Side-chain changes in a nanobody designed against the RimO TRAM domain

The target was the TRAM domain of RimO, the ribosomal protein uS12 methylthiotransferase, from Bradyrhizobium sp. The starting design was a 126-residue nanobody (VHH).

Target sequence: KRKVGTRQQIIIDEVGPTVAKGRSKADAPEIDGAVYLSSRRPLRAGEIVTAKIERADEYDLHGTVAG

Starting nanobody: EVQLVESGGGLVQAGDSLRLSCTASGRLIDIFAVAWFRQAPGKEREFVSVIKILGGRTDYADSVRGRFSISADSAKNTVYLQMNSLKPEDTAVYYCAVNFNHMLYSVRDESEYDHWGQGTQVTVSS

The two are predicted to dock like this:
Amino acid sequence: KRKVGTRQQIIIDEVGPTVAKGRSKADAPEIDGAVYLSSRRPLRAGEIVTAKIERADEYDLHGTVAG
Amino acid sequence: EVQLVESGGGLVQAGDSLRLSCTASGRLIDIFAVAWFRQAPGKEREFVSVIKILGGRTDYADSVRGRFSISADSAKNTVYLQMNSLKPEDTAVYYCAVNFNHMLYSVRDESEYDHWGQGTQVTVSS
Repeated sequence: KRKVGTRQQIIIDEVGPTVAKGRSKADAPEIDGAVYLSSRRPLRAGEIVTAKIERADEYDLHGTVAG
Repeated sequence: EVQLVESGGGLVQAGDSLRLSCTASGRLIDIFAVAWFRQAPGKEREFVSVIKILGGRTDYADSVRGRFSISADSAKNTVYLQMNSLKPEDTAVYYCAVNFNHMLYSVRDESEYDHWGQGTQVTVSS
């Protein structure tokens, strides 16, 4: 919840048709939390994006790709 | 519009297993999360289990953890709830529900799920 309202650099791990799953570049690799992102543009796995973090659930963060 | 069809319910004895299925009319990969809830007679509907389709993260209510297992088969557009070591207190109508929008606060809160199946009855006799 601390990260809600911030912009984070997110490494994209998986891309689905409507949402992508990634991890924060700032977090240690062993941290479980994922970041789920909506994007107006297509994303590719391995890409690093800047995202606005808008919500957190019990395990994961949710946001939207900036730009 | 997505339609959800639950199946696999029935009457069993305590200690038995059942597998529930929730089949979506659309592609499962377009769904963010699928959850199971249940409602026993005279009780409020309660969370049972959830799976996030992308990435596969699961969660369980404490009352079923270790006995129930949720999984997804995207090729069949189906989510399964494997229910082992069933108890009479597991007797309920079981509903599957979907969340399309990943922007949520709690995977356990029924208000986060906008589309629901009609339910399937599970009855566990002693």

The site comprised target Glu14 to Lys21, strand residues Ala34 to Ser38 with their adjoining loop, and Glu54 to His62, which included the acidic loop Asp57-Glu58-Tyr59-Asp60. Residues are numbered sequentially along each chain, without an antibody numbering scheme. All structures and outcomes were computed, and none was measured experimentally. Each variant was made from the current lead, the best design up to that point, and compared with it. Changes always refer to the nanobody.

1. Tyr105→Gln and Arg108→Gly, both in CDR3, probably lowered affinity, according to the model. Gln105 kept the tyrosine's packing against target Arg55 and added a hydrogen bond, while position 108 only grazed target Glu58 before and after. These contacts did not explain the decline, and the starting design remained the lead.

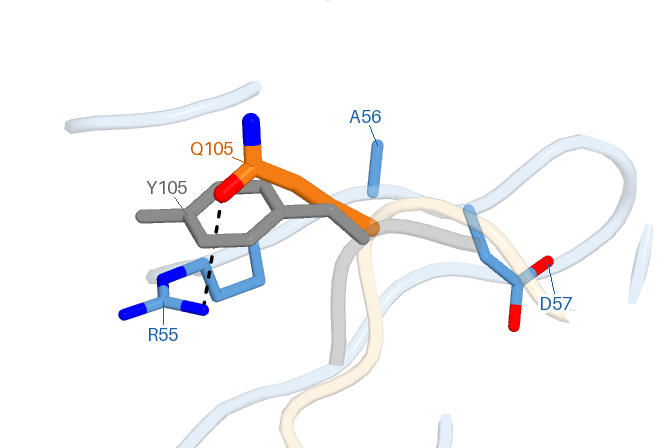
Tyr105→Gln beside target Arg55, Ala56 and Asp57, with the old side chain gray, the new one orange and target residues blue. Here and below, any dashes link polar atoms that lie close in one sampled model; the text goes by what most predictions agree on, which may be fewer bonds.

2. With Phe32→Gln in CDR1 and Lys52→Glu in CDR2, the nanobody was predicted to bind far less avidly. Phe32 had rested on target Tyr36 and His62, and Lys52 had packed on Tyr36 while forming salt bridges with target Asp57 and Asp60. The variant could not be placed reliably and was dropped. An acid facing two aspartates was a likely liability, although losing the aromatic ring may also have mattered.

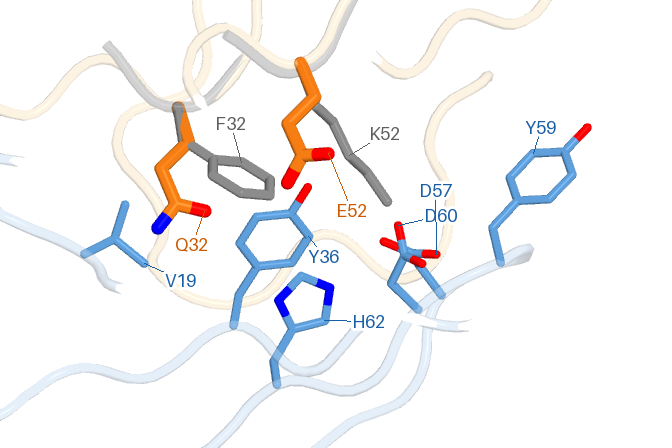
Lys52→Glu and Phe32→Gln laid onto the lead's pose, near target Tyr36, Asp57, Asp60 and His62.

3. Following Gly55→Glu in CDR2, the modelled binding was far worse than that of the current lead. The glycine had lightly brushed target Glu14, Lys21 and Tyr36, and no dependable complex emerged without it. This lone change, which was rejected, suggested that the position had little room for a side chain or needed a backbone conformation that favors glycine.

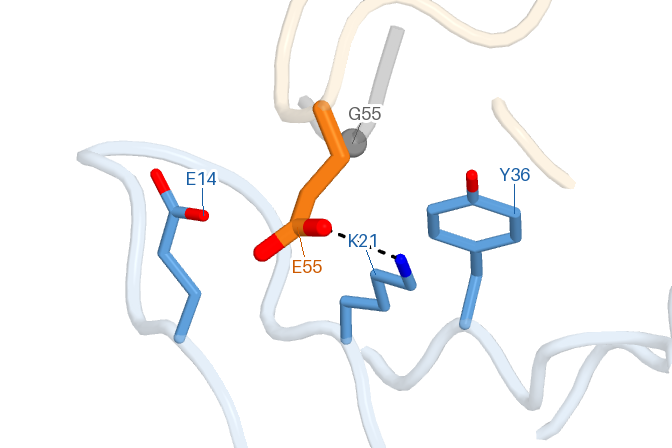
Gly55→Glu near target Glu14, Lys21 and Tyr36.

4. When Gly55→Gln was combined with Asp59→Leu in CDR2, predicted affinity fell sharply. The binding mode became uncertain, and neither change was kept. A neutral side chain at 55 fitted the same steric explanation, but leucine also could not reproduce the hydrogen bond from nanobody Asp59 to target Tyr59.

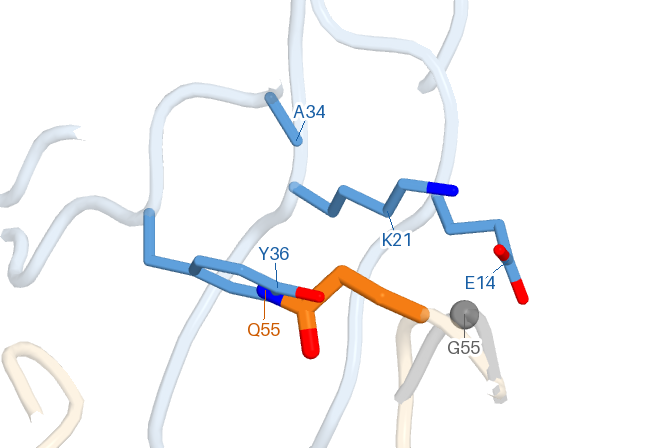
Gly55→Gln laid onto the lead's pose, near target Glu14, Lys21, Ala34 and Tyr36.

5. For Leu54→Ile in CDR2 with Ser106→Asp in CDR3, binding was expected to decrease greatly. Leu54 had nestled among target Glu14, Val19, Ala20 and Lys21, its backbone bonded to Tyr36, and Ser106 had hydrogen-bonded to target Glu58. The discarded variant had no well-defined position on the target. Isoleucine's branch near the backbone may have fitted poorly, or the aspartate may have repelled Glu58.

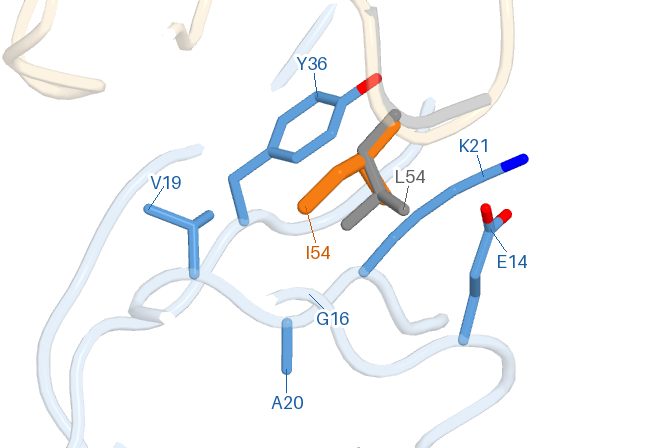
Leu54→Ile among target Glu14, Val19, Ala20, Lys21 and Tyr36.

6. Ile29→Ser in CDR1 and Met103→Leu in CDR3 probably reduced affinity in the model. Ser29 still touched target Pro17. Leu103 kept methionine's contacts with target Glu54, His62 and Gly63 but lost both the packing and the backbone hydrogen bond to Arg55. Nanobody His102 gave up a hydrogen bond to His62 and gained one to the Gly63 backbone. Disengagement from Arg55 was a plausible cost, and the lead was unchanged.

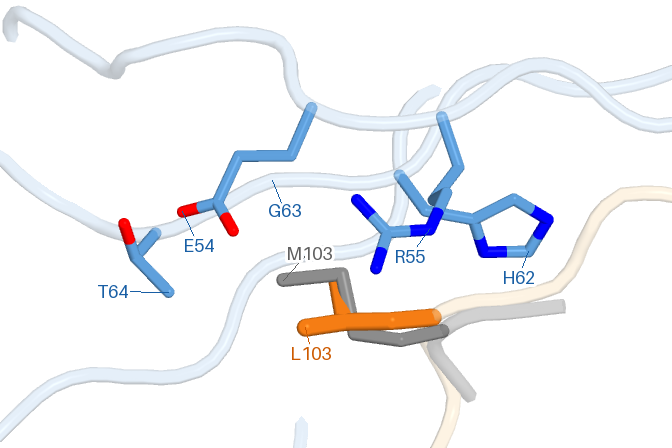
Met103→Leu beside target Glu54, Arg55, His62 and Gly63.

7. With Arg57→Trp in CDR2 and Ser106→Arg, the nanobody was predicted to bind much less avidly. Arg57 had lain against target Tyr59 and formed a salt bridge with Asp60, which tryptophan could not do. Arginine at 106 suited target Glu58 in charge but was much longer than serine. With no trustworthy structure to separate these effects, the pair was set aside.

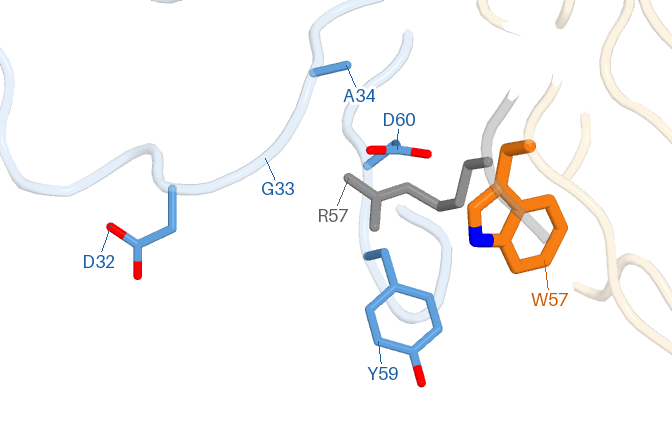
Arg57→Trp near target Ala34, Tyr59 and Asp60.

8. Following Asp59→Tyr and Met103→Tyr, the modelled binding was better than that of the current lead. Nanobody Tyr59 still packed on target Tyr59 but now hydrogen-bonded to Asp60, replacing an acid near the acidic loop with a neutral donor. Tyr103 retained the backbone bond to target Arg55 and added hydrogen bonds to Ser38, Glu54 and Thr64. Meanwhile, nanobody Arg57 shifted its packing toward target Lys21 and Ala34, and Leu54 lost its backbone bond to Tyr36. Either tyrosine could have supplied the gain, and both were carried forward.

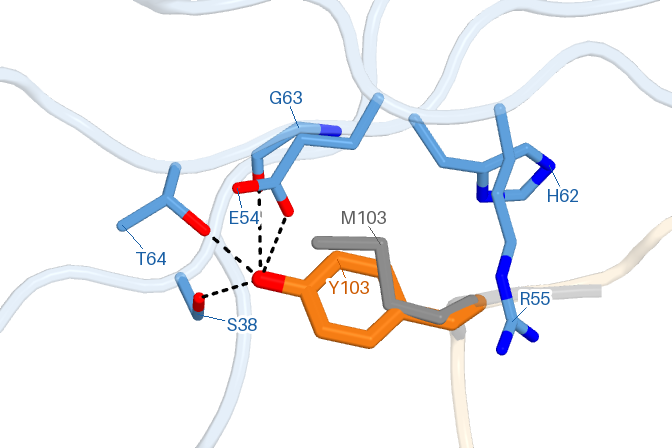
Met103→Tyr among target Ser38, Glu54, Arg55, His62 and Thr64.

9. On introducing Leu54→Trp and Tyr59→Leu, predicted affinity dropped steeply. The model could not settle on a complex, so the lead stood. Tryptophan may have been too large for the leucine's niche along target Glu14 to Lys21, while leucine at 59 lacked the hydroxyl to bond with target Asp60.

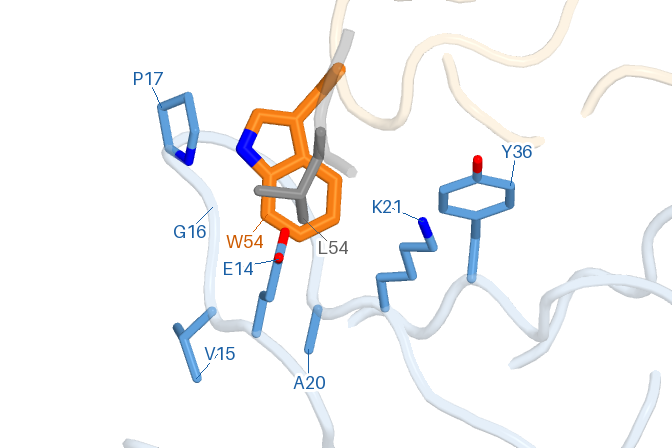
Leu54→Trp near target Glu14, Val15, Gly16, Ala20 and Lys21.

10. For Asp30→Trp in CDR1 with Ser106→Asn, binding was expected to decrease markedly. Trp30 packed on target Pro17 and Thr18, whereas the aspartate had only skimmed Pro17. Asn106 touched target Glu58 without the serine's hydrogen bond, and nanobody His102 lost contact with target Leu37. The missing bond may have contributed, but the contacts hardly accounted for so large a decline. Neither change was retained.

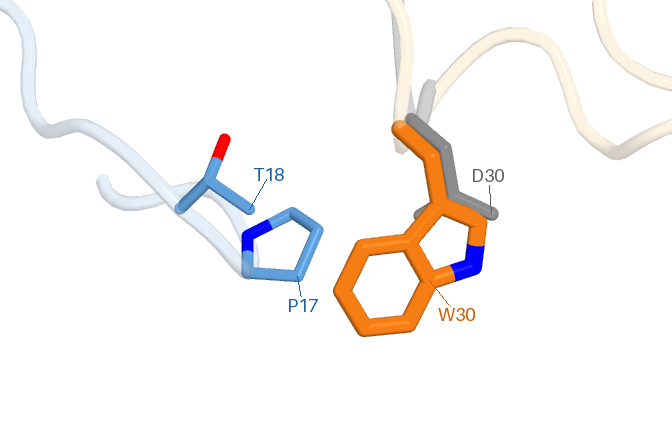
Asp30→Trp beside target Pro17 and Thr18.

11. Leu54→Trp together with Ser106→Asn probably lowered affinity severely, according to the model. No credible binding arrangement was found, and the variant was rejected. Asn106 had been compatible with a defined complex in variant 10, so crowding of the tryptophan against target Val19, Ala20 and Lys21 was the likelier source of this disruption.

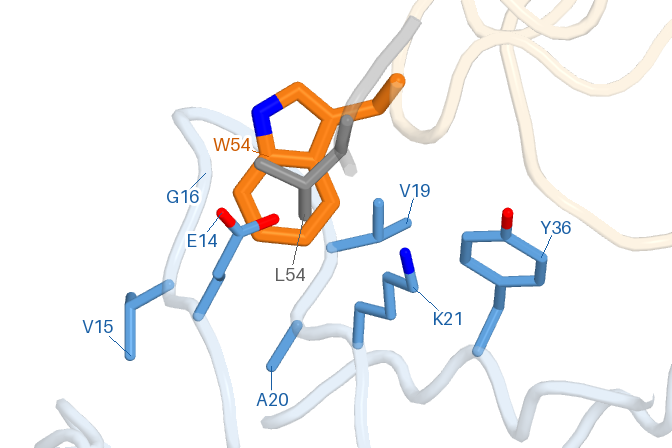
Leu54→Trp among target Glu14, Val19, Ala20, Lys21 and Tyr36.

12. With His102→Ile and Arg108→Tyr in CDR3, the nanobody was predicted to bind less avidly. Ile102 kept the backbone hydrogen bond to target His62 and the packing on Val19, Leu37 and Ser38, but no longer reached Tyr36. Tyr108 preserved the arginine's contact with target Glu58 and its hydrogen bond to Tyr59, while removing a positive charge beside the acidic loop. Either loss could have been responsible, and the lead was kept.

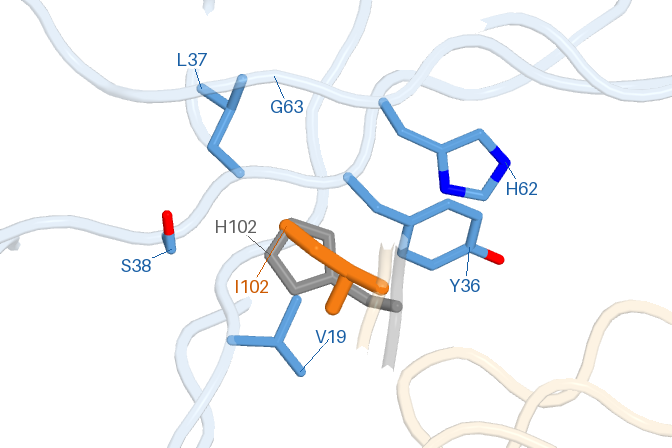
His102→Ile among target Val19, Tyr36, Leu37, Ser38 and His62.

13. Following Arg57→Glu and Tyr103→Glu, the modelled binding was better than that of the current lead. Arg57 had formed a salt bridge with target Asp60 but also lay against the like-charged Lys21, and Glu57 paired with that lysine instead. Glu103 gave up the tyrosine's hydrogen bonds and simply packed on target Arg55, while nanobody His102 gained a hydrogen bond to target Ser38. Placing each acid beside a basic residue plausibly outweighed the lost contacts, though their shares were unresolved. This variant became the lead.

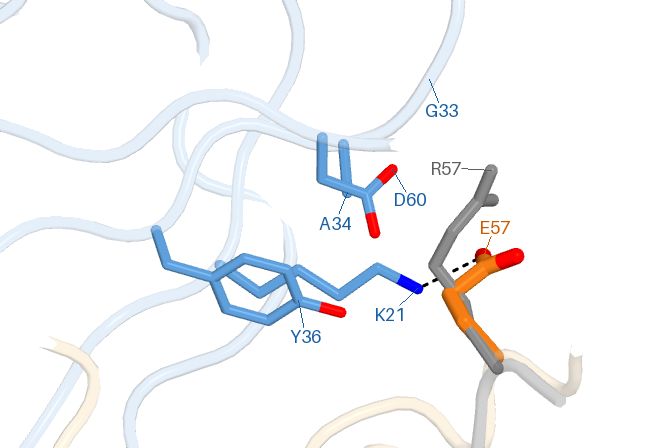
Arg57→Glu near target Lys21, Ala34 and Asp60.

14. With Lys52→Met and Glu57→Trp, predicted affinity decreased sharply. The variant's placement was unreliable, and it was not kept. Methionine resembled lysine in shape but could not form salt bridges with target Asp57 and Asp60, and tryptophan could not pair with target Lys21. Losing both sets of charge interactions was the probable cause.

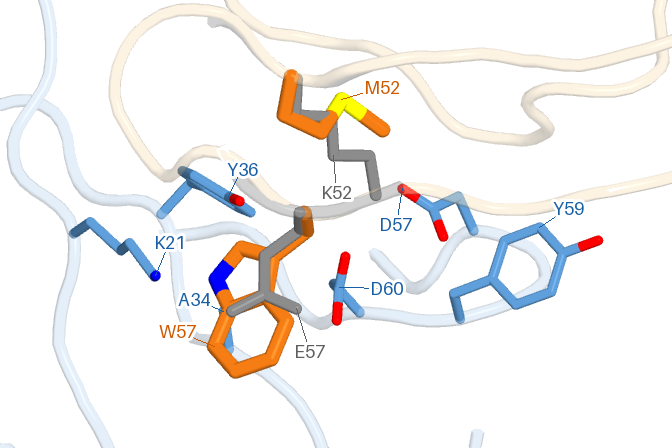
Glu57→Trp and Lys52→Met laid onto the lead's pose, near target Lys21, Tyr36, Asp57 and Asp60.

15. For Tyr59→Asp alone, binding was expected to fall far below that of the current lead. The reversion removed the ring that packed on target Tyr59 and Asp60 and hydrogen-bonded to the latter, leaving no convincing complex. Aspartate had been tolerated in the starting design, when nanobody position 57 was arginine. With glutamate there, a second acid near target Asp60 may have been too repulsive. The tyrosine stayed.

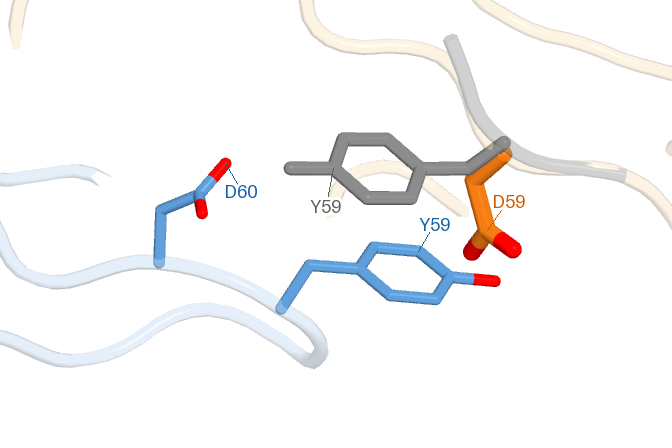
Tyr59→Asp laid onto the lead's pose, beside target Tyr59 and Asp60.

16. Leu54→Val and Tyr59→Val probably lowered affinity greatly in the model. The variant lacked a well-supported binding mode and was discarded. The shorter valine presumably underfilled the niche by target Val19, Ala20 and Lys21, and at 59 it offered neither a ring nor a hydrogen bond to target Asp60.

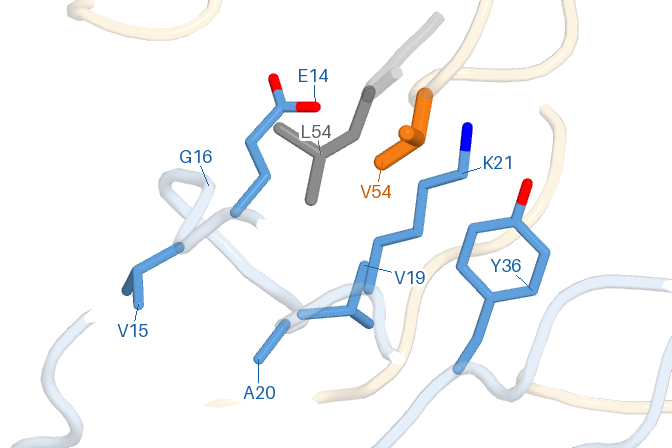
Leu54→Val among target Glu14, Gly16, Val19, Ala20 and Lys21.

17. With Gly55→Asp and Ser106→Asp, the nanobody was predicted to bind far less avidly. Its position on the target was again unresolved, and the lead stood. The changes put acids near target Glu14 and Glu58, respectively, so repulsion may have compounded the cost of giving position 55 a side chain.

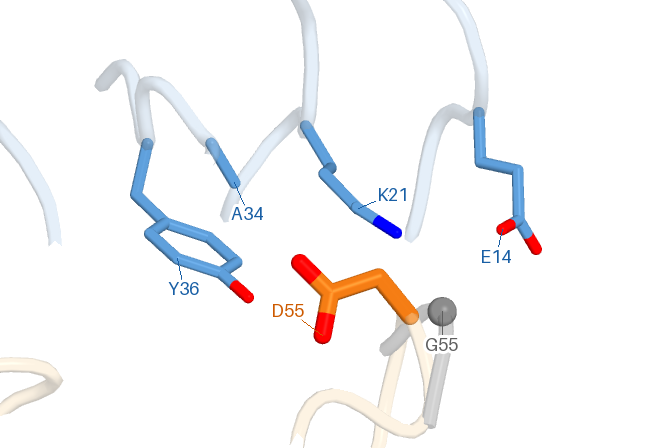
Gly55→Asp laid onto the lead's pose, near target Glu14, Lys21 and Tyr36.

18. Following Leu104→Pro in CDR3, the modelled binding was better than that of the current lead. Leucine had packed against target Asp57, whereas proline rested on His62. Nanobody Asp30 gained packing on target Pro17 and a hydrogen bond to Thr18, and His102 also reached Thr18. In exchange, nanobody Ile29, Leu54 and His102 lost contact with target Pro17, Val15 and Tyr36, respectively. Proline may have stiffened the loop in a suitable shape, and this single change was carried forward.

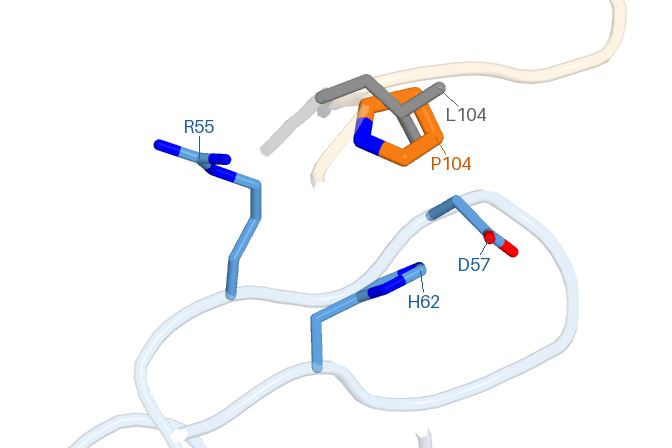
Leu104→Pro near target Arg55, Asp57 and His62.

19. On introducing Gly55→Ser and Glu103→Leu, predicted affinity fell steeply. In the current lead, Glu103 made a salt bridge and a backbone hydrogen bond with target Arg55, despite lying near the like-charged Glu54. Leucine could not form that salt bridge, and even serine may have been too much at 55. The variant gave no dependable structure and was rejected.

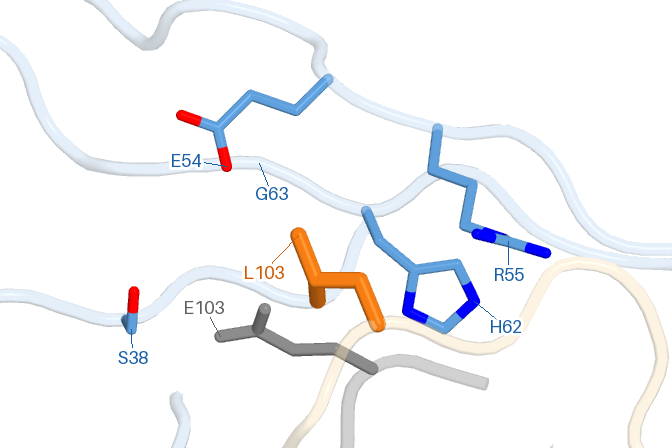
Glu103→Leu near target Ser38, Glu54, Arg55 and His62.

Variant 18 was the best design overall. It differed from the start by Arg57→Glu, Asp59→Tyr, Met103→Glu and Leu104→Pro, and was predicted to bind far better, with a confidently modelled interface.

Final nanobody: EVQLVESGGGLVQAGDSLRLSCTASGRLIDIFAVAWFRQAPGKEREFVSVIKILGGETYYADSVRGRFSISADSAKNTVYLQMNSLKPEDTAVYYCAVNFNHEPYSVRDESEYDHWGQGTQVTVSS

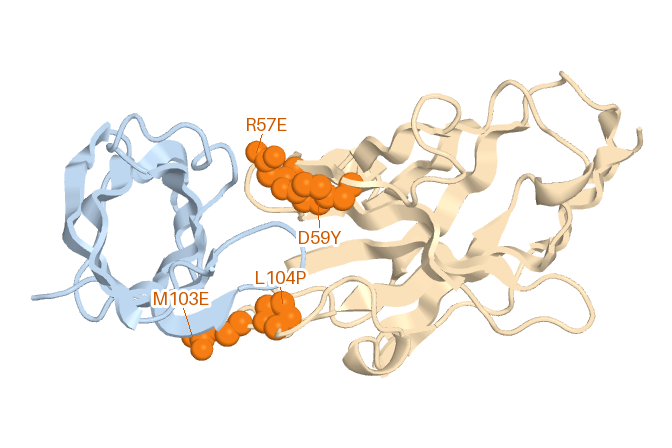
The final complex, with the target pale blue, the nanobody pale orange and the side chains that differ from the start as orange spheres.

For this target, the predictions favored matching charge patch by patch: nanobody Lys52 against target Asp57 and Asp60, Glu57 against Lys21, and Glu103 against Arg55. At the acidic loop they also favored hydrogen-bond donors, with nanobody Tyr59 engaging target Tyr59 and Asp60, the small Ser106 bonding to Glu58, and Arg108 lying along Glu58 and Tyr59. Packing came from nanobody Leu54 in the niche by target Val19 to Lys21, Phe32 on Tyr36 and His62, and Pro104 on His62. Backbone hydrogen bonds from nanobody positions 102, 103, 107 and 108 to target His62, Arg55 and Glu58 secured CDR3, while Asp30 met target Thr18.

The predictions disfavored every side chain tried in place of nanobody Gly55, and aspartate at 59 once the neighboring arginine was gone. Variants that replaced Lys52, Leu54 or Ser106, or that put tryptophan at 57, leucine or valine at 59, or leucine at 103, also fared poorly, although those changes were only tested in pairs. The clearest single-change support was for glycine at 55, tyrosine at 59 and proline at 104.